# Fitting a nanobody to the loops of FliW

A proline in a loop of FliW, a bacterial flagellar assembly factor, was the landmark of this site. In the model of the starting complex, a nanobody pressed a tryptophan and a threonine against it and hydrogen-bonded to its backbone through a tyrosine. All structures and effects on binding described here were computed, so they are informed estimates rather than measurements.

Target sequence: MLTVSTTRFGDILIEEDRVIHFPEGLLGFPDQKAFIIQQHKPGSFFYWLQSINLPYLAFVIINPFLGEKDYLKELPPSDQLYFNGIEDGHTLALALVTIKPESVPPLTMNLVGPVIINLENRIGRQVVLSTTRFSCRHPLVLAQ

Starting nanobody: EVQLVESGGGLVQAGGSLRLSCVASGISGMSLLMAWYRQPPGNERDWVATIEGDETRYADSVKGRFTVSRDNAKNTLYLQMNSLEPEDTATYYCWDAEYIIWGQGTLVTVSS

Predicted complex (target, then binder):
């Protein structure tokens, strides 16, 4: 069992096999190499990619297919390779979300730099796609 | 199913006050980040106020006149609007960041 200190959720106790390792960190945070995924509450679309080492550091993440159902199909074939295993449940793809309440819509997601996690070995990476079809500030609008 | 329902809109004279309510249903607790927006007739939707936890932020056009608050026991977000001006005429919308959902809006008309 591992205690993870967080500013948002207090101290949380987790199994060590829940840690996701990022050997190259995240863009802008190359030294942050261990994270967990935390849900704030049932039914929320938001999850938090929480650093286990820095309590204040967490990123809001979402399933990109909720906001863009044809995301994978509209990527070039070379980009699609990063998503191998997603249909089998072996790969998890997540988009980082930016919240700017002053904007309309107030939410954007980064579809150029998704986080890709291999669920079998719990290794994650943030990849940079070659696509020009999508944006790093893609509007996030969901149907009710 | 999560729904947001606004109420409290109506016709009010300039200088008056209104309190808007946004009741959230189908939730297990109020979201950390919620906001109010408004859409003046024939215009785009504009940000008005945000509440995130205990912190509040306001558009410059409403600072000092509007106050956002919430009652977690009633799953209700409020917007107290004082010193209303004709430029405040709009449909007001409640928004929930975590469920990514808008209410259907409540119309506020401020007459001179």
């Amino acid at each position: 069992m591992l205690t993870v200190s967080t500013t948002r959720f207090g101290d949380i106790l987790i199994e060590e096999d829940r840690v996701i390792h990022f050997p190259e960190g995240l863009l802008g945070f190359p030294d942050q190499k261990a994270f967990i995924i935390q849900q704030h509450k049932p039914g929320s679309f938001f999850y938090w990619l929480q650093s286990i080492n820095l309590p204040y550091l967490a990123f809001v993440i979402i399933n990109p297919f909720l906001g863009e159902k044809d995301y994978l199909k509209e990527l070039p074939p070379s980009d699609q390779l990063y998503f191998n295993g997603i249909e089998d449940g072996h790969t998890l793809a997540l988009a980082l979300v930016t919240i700017k309440p002053e904007s309309v819509p107030p939410l954007t997601m980064n579809l150029v730099g998704p986080v890709i996690i291999n669920l079998e070995n719990r290794i994650g990476r943030q990849v940079v796609l070659s696509t020009t079809r999508f944006s790093c500030r893609h509007p996030l609008v969901l149907a009710q | 199913e999560v729904q947001l329902v606004e109420s409290g809109g109506g016709l009010v004279q300039a200088g008056g006050s209104l309190r808007l309510s946004c009741v959230a249903s189908g939730i297990s607790g109020m979201s950390l980040l919620m906001a109010w927006y408004r859409q003046p007739p024939g215009n785009e939707r504009d940000w008005v106020a945000t509440i995130e936890g205990d912190e509040t932020r306001y558009a410059d056009s409403v600072k000092g006149r509007f106050t956002v608050s919430r009652d977690n026991a009633k799953n209700t977000l409020y917007l107290q609007m004082n010193s209303l001006e004709p430029e405040d005429t709009a449909t007001y919308y409640c928004w929930d960041a975590e469920y990514i959902i808008w209410g259907q809006g409540t119309l506020v008309t401020v007459s001179s």

Residues are numbered sequentially along each chain, not by an antibody scheme. The proline, target P101, belonged to a nonpolar surface with I99, V104, P106 and L107. The binder's third hypervariable loop, CDR3, also reached a polar target loop bearing H40, K41 and S44, and a hydrophobic cluster of target F45, F46, L140 and L142. Each trial was made on the best design so far, called the template, and compared with it.

## CDR3 between two target loops

The first trial made Y99S, replacing a CDR3 tyrosine that lay against target K41, G43 and S44. Under this mutation, predicted binding was essentially unaffected. The serine found no lasting partner, and binder L33 lost its contact with target I99. The tyrosine's contacts apparently contributed little, and the starting design remained the template.

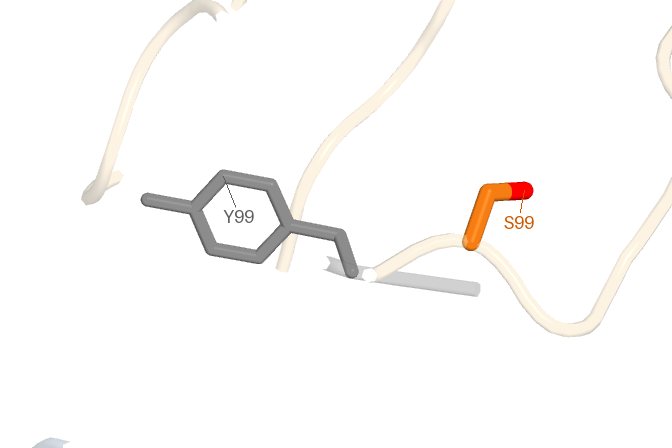
Y99S is shown with the old binder laid onto the new pose, the old side chain gray and the new one orange; target residues, blue in these close-ups, are too distant to be drawn here. Dashes in these pictures mark polar contacts in a single prediction; some don't hold up in repeat predictions, and the text doesn't count them.

Next, A97F enlarged a CDR3 alanine that only grazed target F46 and L107. Engineered into the template, it greatly tightened predicted binding. The phenyl ring settled against target I99, P101, P106 and L107, while binder R45 reached target V104 and binder W95 and I100 reached target V141. The ring probably filled a hydrophobic space that a methyl group had left open. This variant became the template.

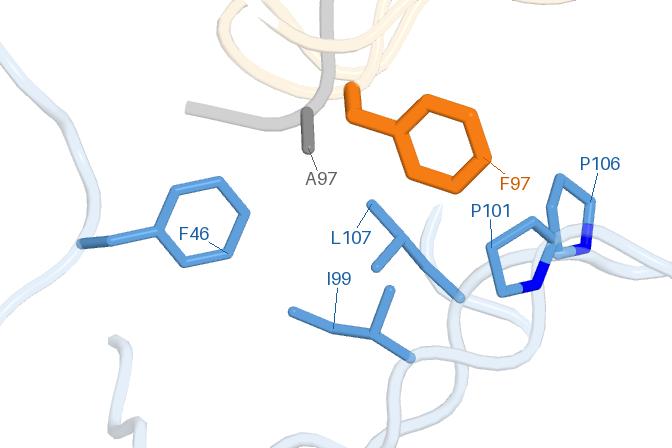
A97F is shown with target F46, I99, P101, P106 and L107.

## Around the proline loop

The third trial combined L33G, T50D, R57W and Y99L. Binder L33 and T50 had brushed target I99 and P101 respectively, R57 had formed a salt bridge with target E102, and Y99 now only skimmed target F45 and L142. Introducing the set gave much looser predicted binding, and the variant could not be placed reliably. Losing the salt bridge and putting a charge beside the proline were plausible causes, but neither was tested alone.

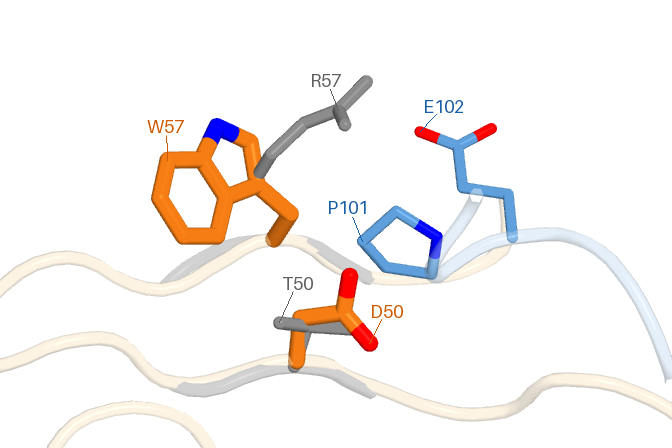
T50D and R57W are shown with target P101 and E102, the variant laid onto the template's pose.

F97Y added a hydroxyl to the binder ring that rested on target I99, P101, P106 and L107. The variant's modelled engagement with the target faded sharply, leaving no trustworthy pose. A hydroxyl needs both room and a hydrogen-bond partner to repay the loss of water, and this nonpolar spot may have offered neither.

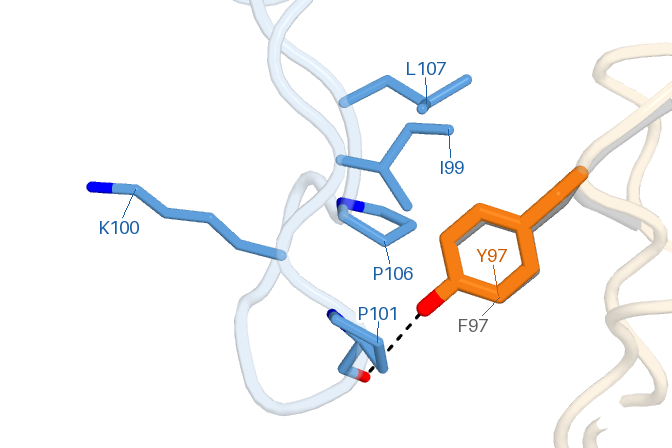
F97Y is shown with target I99, K100, P101, P106 and L107.

T50I, W95L, F97E and E98Q came together. Binder T50 had grazed target P101, W95 had covered target P106, L107 and V141, F97 had occupied the surface around the proline, and E98 had paired with target K41. This form was predicted to perform far worse than the template, with no dependable pose. A carboxylate on a hydrophobic surface was a likely liability, although the other mutations could have shared the blame.

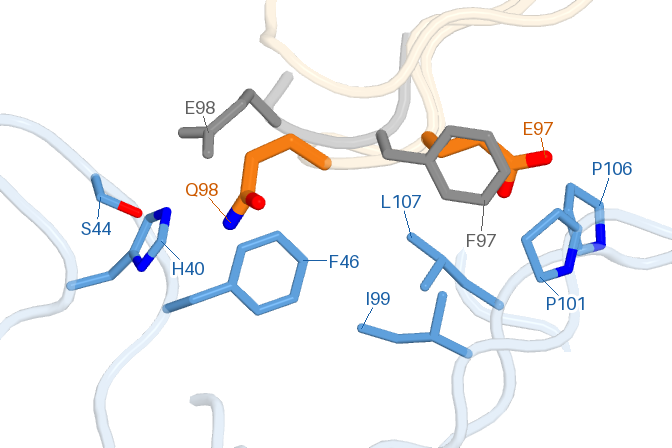
F97E and E98Q are shown on the template's pose, with target residues including H40, F46, I99, P101 and L107.

## The hydrophobic surface around target L107

The sixth trial joined T50I, R57L, W95Q and I100S. Binder T50, R57 and W95 had the contacts already described. Binder I100 had nestled among target F45, F46, L107, L140, V141 and L142, sharing a backbone hydrogen bond with the last. Under these mutations, computed binding was far worse.

Neither Q95 nor S100 held a steady contact, and the binder shifted, pulling its Y37 off the proline loop. Binder I50 met target I99 and P101, and CDR1 found target K41 and F9, but these gains did not compensate. Trading large nonpolar side chains for polar ones probably removed important anchorage, though the salt bridge to target E102 was lost as well.

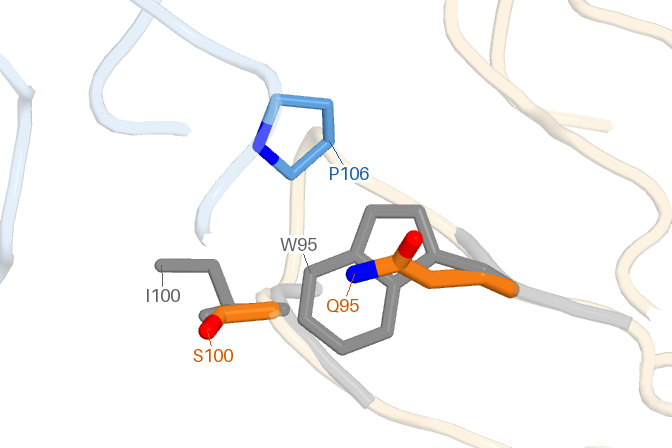
I100S and W95Q are shown with target P106, the old binder laid onto the new pose.

I100L exchanged the same binder isoleucine, seated in the target's hydrophobic cluster, for its isomer. Placed in the template, the mutation greatly loosened predicted binding. Leucine kept the backbone hydrogen bond and the contacts with target F46, L107, L140 and L142, but lost F45 and V141. The cluster seemed sensitive to where the side chain branched, although these modest changes did not fully explain so large an effect.

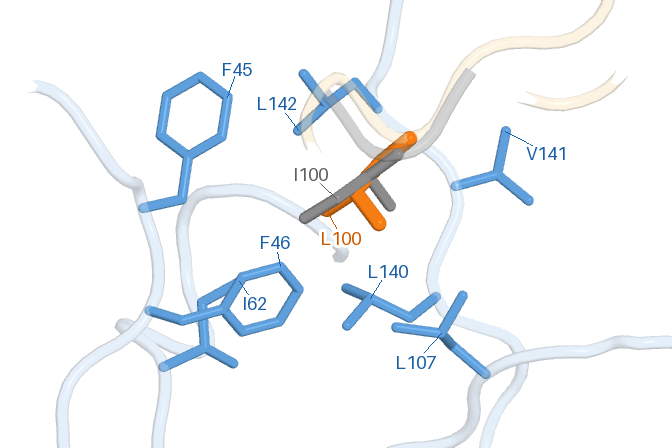
I100L is shown with target F45, F46, I62, L107, L140, V141 and L142.

F97L substituted an aliphatic side chain for the binder ring lying on target I99, P101, P106 and L107. With it came much looser computed binding and no reliable placement. Hydrophobicity alone was apparently insufficient. A flat aromatic face stacks well against proline rings, and branched leucine may have been unable to reproduce that fit.

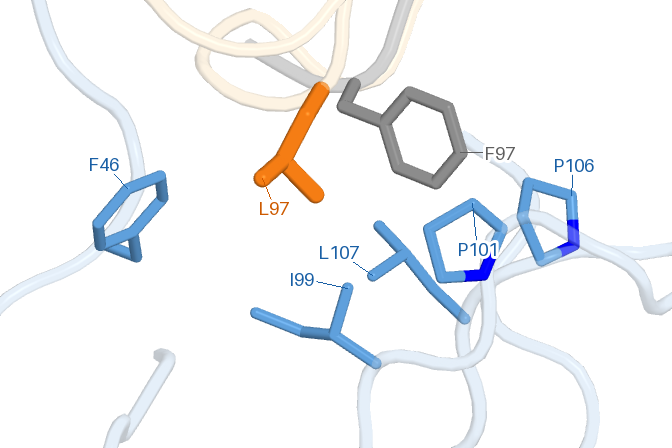
F97L is shown with target F46, I99, P101, P106 and L107.

## The lysine loop and its neighbours

The ninth trial made M30L, L32D, F97A and E98D. Binder M30 and L32 had no persistent target contacts in the template, whereas F97 lay against the proline loop and E98 formed a salt bridge with target K41. The variant's predicted engagement weakened.

The new CDR1 residues remained free. Binder D98 kept the salt bridge and hydrogen-bonded to target H40 and S44, but A97 merely brushed target F46, and binder I100 lost its backbone bond to target L142. Removal of the ring was the likeliest cause, since it reversed a mutation already tested alone.

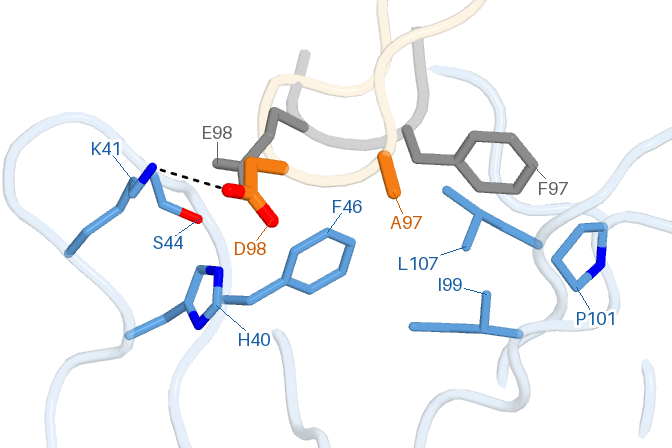
E98D and F97A are shown with target residues including H40, K41, S44, F46 and P101.

E98K reversed the charge of the binder glutamate paired with target K41. Against the target, this form performed far worse than the template in the prediction. The salt bridge vanished, and the new lysine only skimmed target F45 and F46. An attraction had presumably given way to repulsion between like charges.

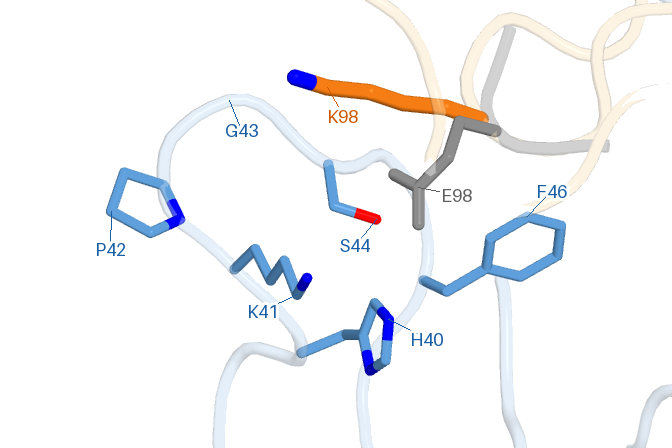
E98K is shown with target H40, K41, P42, G43, S44 and F46.

The next trial combined T50D, R57N, W95R and F97G. Binder T50 had sat near target P101, R57 had paired with target E102, and W95 and F97 had both leaned on target P106 and L107. Under this combination, predicted binding was far worse, and no credible pose emerged. Stripping both aromatic side chains from a nonpolar surface could account for this, but the individual effects could not be separated. The template still carried only A97F.

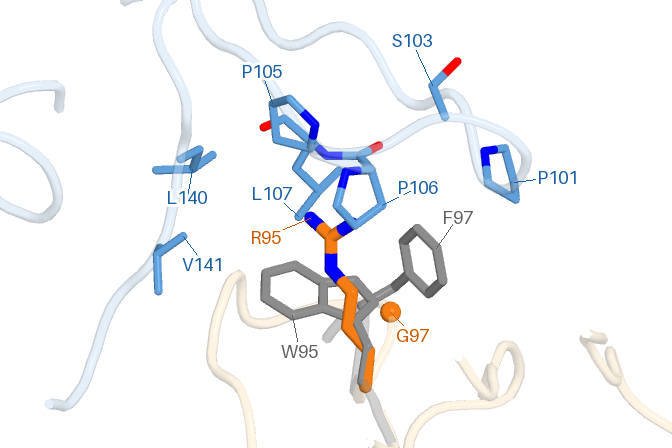
F97G and W95R are shown on the template's pose, with target residues including P101, P106, L107 and V141.

G29E, L32D, E98D and Y99H followed. Binder G29 and L32 had no steady partners, E98 held target K41, and Y99 lightly touched target F45 and L142. Built into the template, these mutations tightened predicted binding, and all were carried forward.

Binder D98 retained the salt bridge and added hydrogen bonds to target H40 and S44. Binder E29 just reached target K41, D32 stayed free, and H99 kept the tyrosine's light contacts. Nearby packing rearranged, with binder F97 exchanging target P101 for F46. The shorter acid may have suited the polar loop, perhaps helped by extra negative charge near the lysine, but no single mutation could be credited.

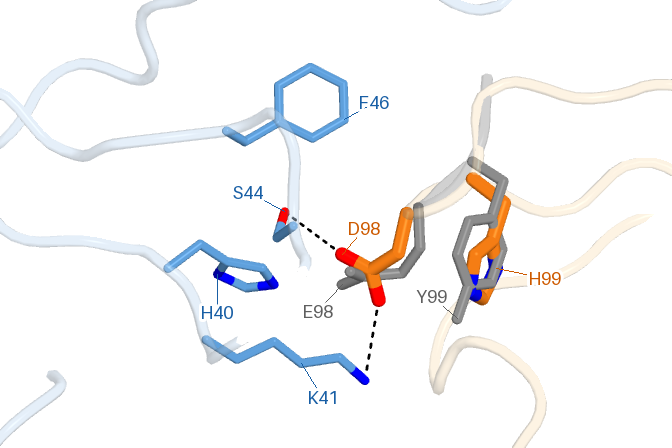
E98D and Y99H are shown with target H40, K41, S44 and F46.

## Along CDR3, from target P106 to K41

W95Y changed the binder tryptophan resting on target P106 and L107. Introducing it produced tighter predicted binding, and the variant became the template. Tyrosine kept the same partners, while binder F97 moved from target F46 onto P101 and P106, and binder R45 regained a contact with target V104. Binder D98 lost its hydrogen bond to target S44. The smaller aromatic ring possibly let its neighbours sit more closely against the proline loop.

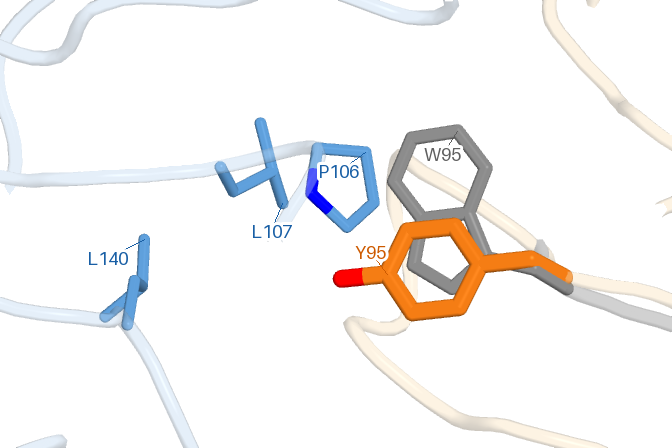
W95Y is shown with target P106, L107 and L140.

Another trial brought together L33F, R57Y, D98H and H99K. Binder L33 had grazed target I99 and P101, R57 and D98 had formed salt bridges with target E102 and K41 respectively, and H99 had brushed target F45 and L142. The variant's modelled engagement faded. Binder F33 made fuller contact with target I99 and P101, but Y57 had no stable partner and H98 lay against target H40 without an ion pair. The added packing apparently failed to repay the lost salt bridges.

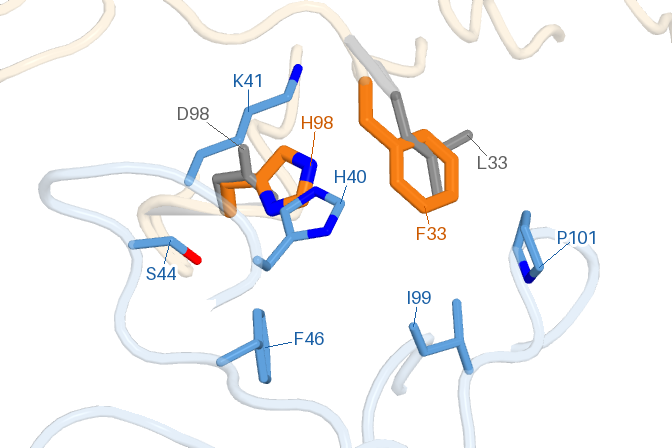
D98H and L33F are shown with target H40, K41, S44, F46, I99 and P101.

D98T replaced the binder aspartate paired with target K41 by a neutral residue of similar size. This form was predicted to perform worse than the template. Threonine made only glancing contact with target H40, S44, F45 and F46. Together with E98K, the result suggested that negative charge mattered here, beyond small size or polarity.

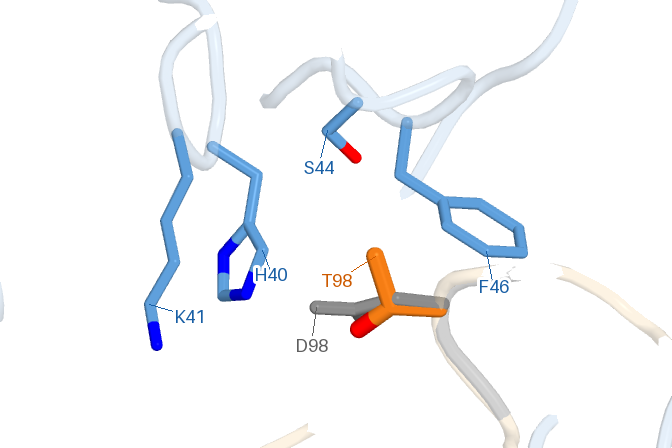
D98T is shown with target H40, K41, S44 and F46.

## The interface as a whole

The best design was the template established by W95Y. It carried G29E, L32D, W95Y, A97F, E98D and Y99H, and was predicted to bind far better than the starting nanobody, through a confidently modelled interface.

Final nanobody: EVQLVESGGGLVQAGGSLRLSCVASGISEMSDLMAWYRQPPGNERDWVATIEGDETRYADSVKGRFTVSRDNAKNTLYLQMNSLEPEDTATYYCYDFDHIIWGQGTLVTVSS

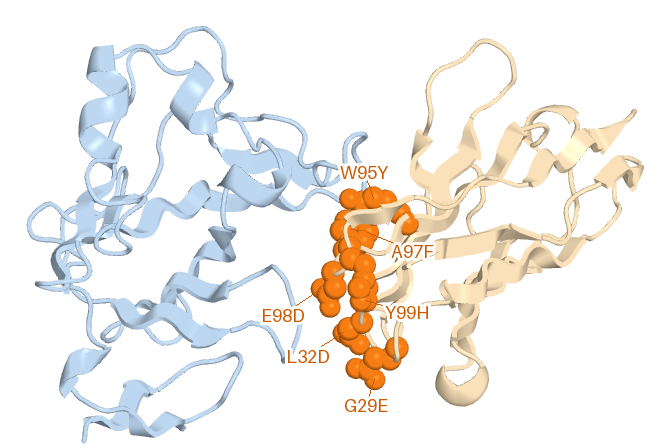
The final complex is shown with the target pale blue, the binder pale orange and the side chains that differ from the start as orange spheres.

The predictions favored a closely fitted hydrophobic centre in the binder's CDR3: phenylalanine at 97 against target I99, P101, P106 and L107, isoleucine at 100 in the cluster around target F45, F46 and L142, and tyrosine ahead of tryptophan at 95. Binder framework residues Y37, R45, W47 and W102 lined the proline loop, though none was varied.

Complementary charges flanked this centre. The models favored an acid at binder 98 facing target K41, and binder R57 paired with target E102, although its contribution was never isolated. Binder position 99 tolerated a much smaller residue. The changes to avoid, by these predictions, were a neutral or positive residue at 98, a loss of nonpolar bulk from the centre, and even such conservative substitutions as tyrosine or leucine at 97 and leucine at 100.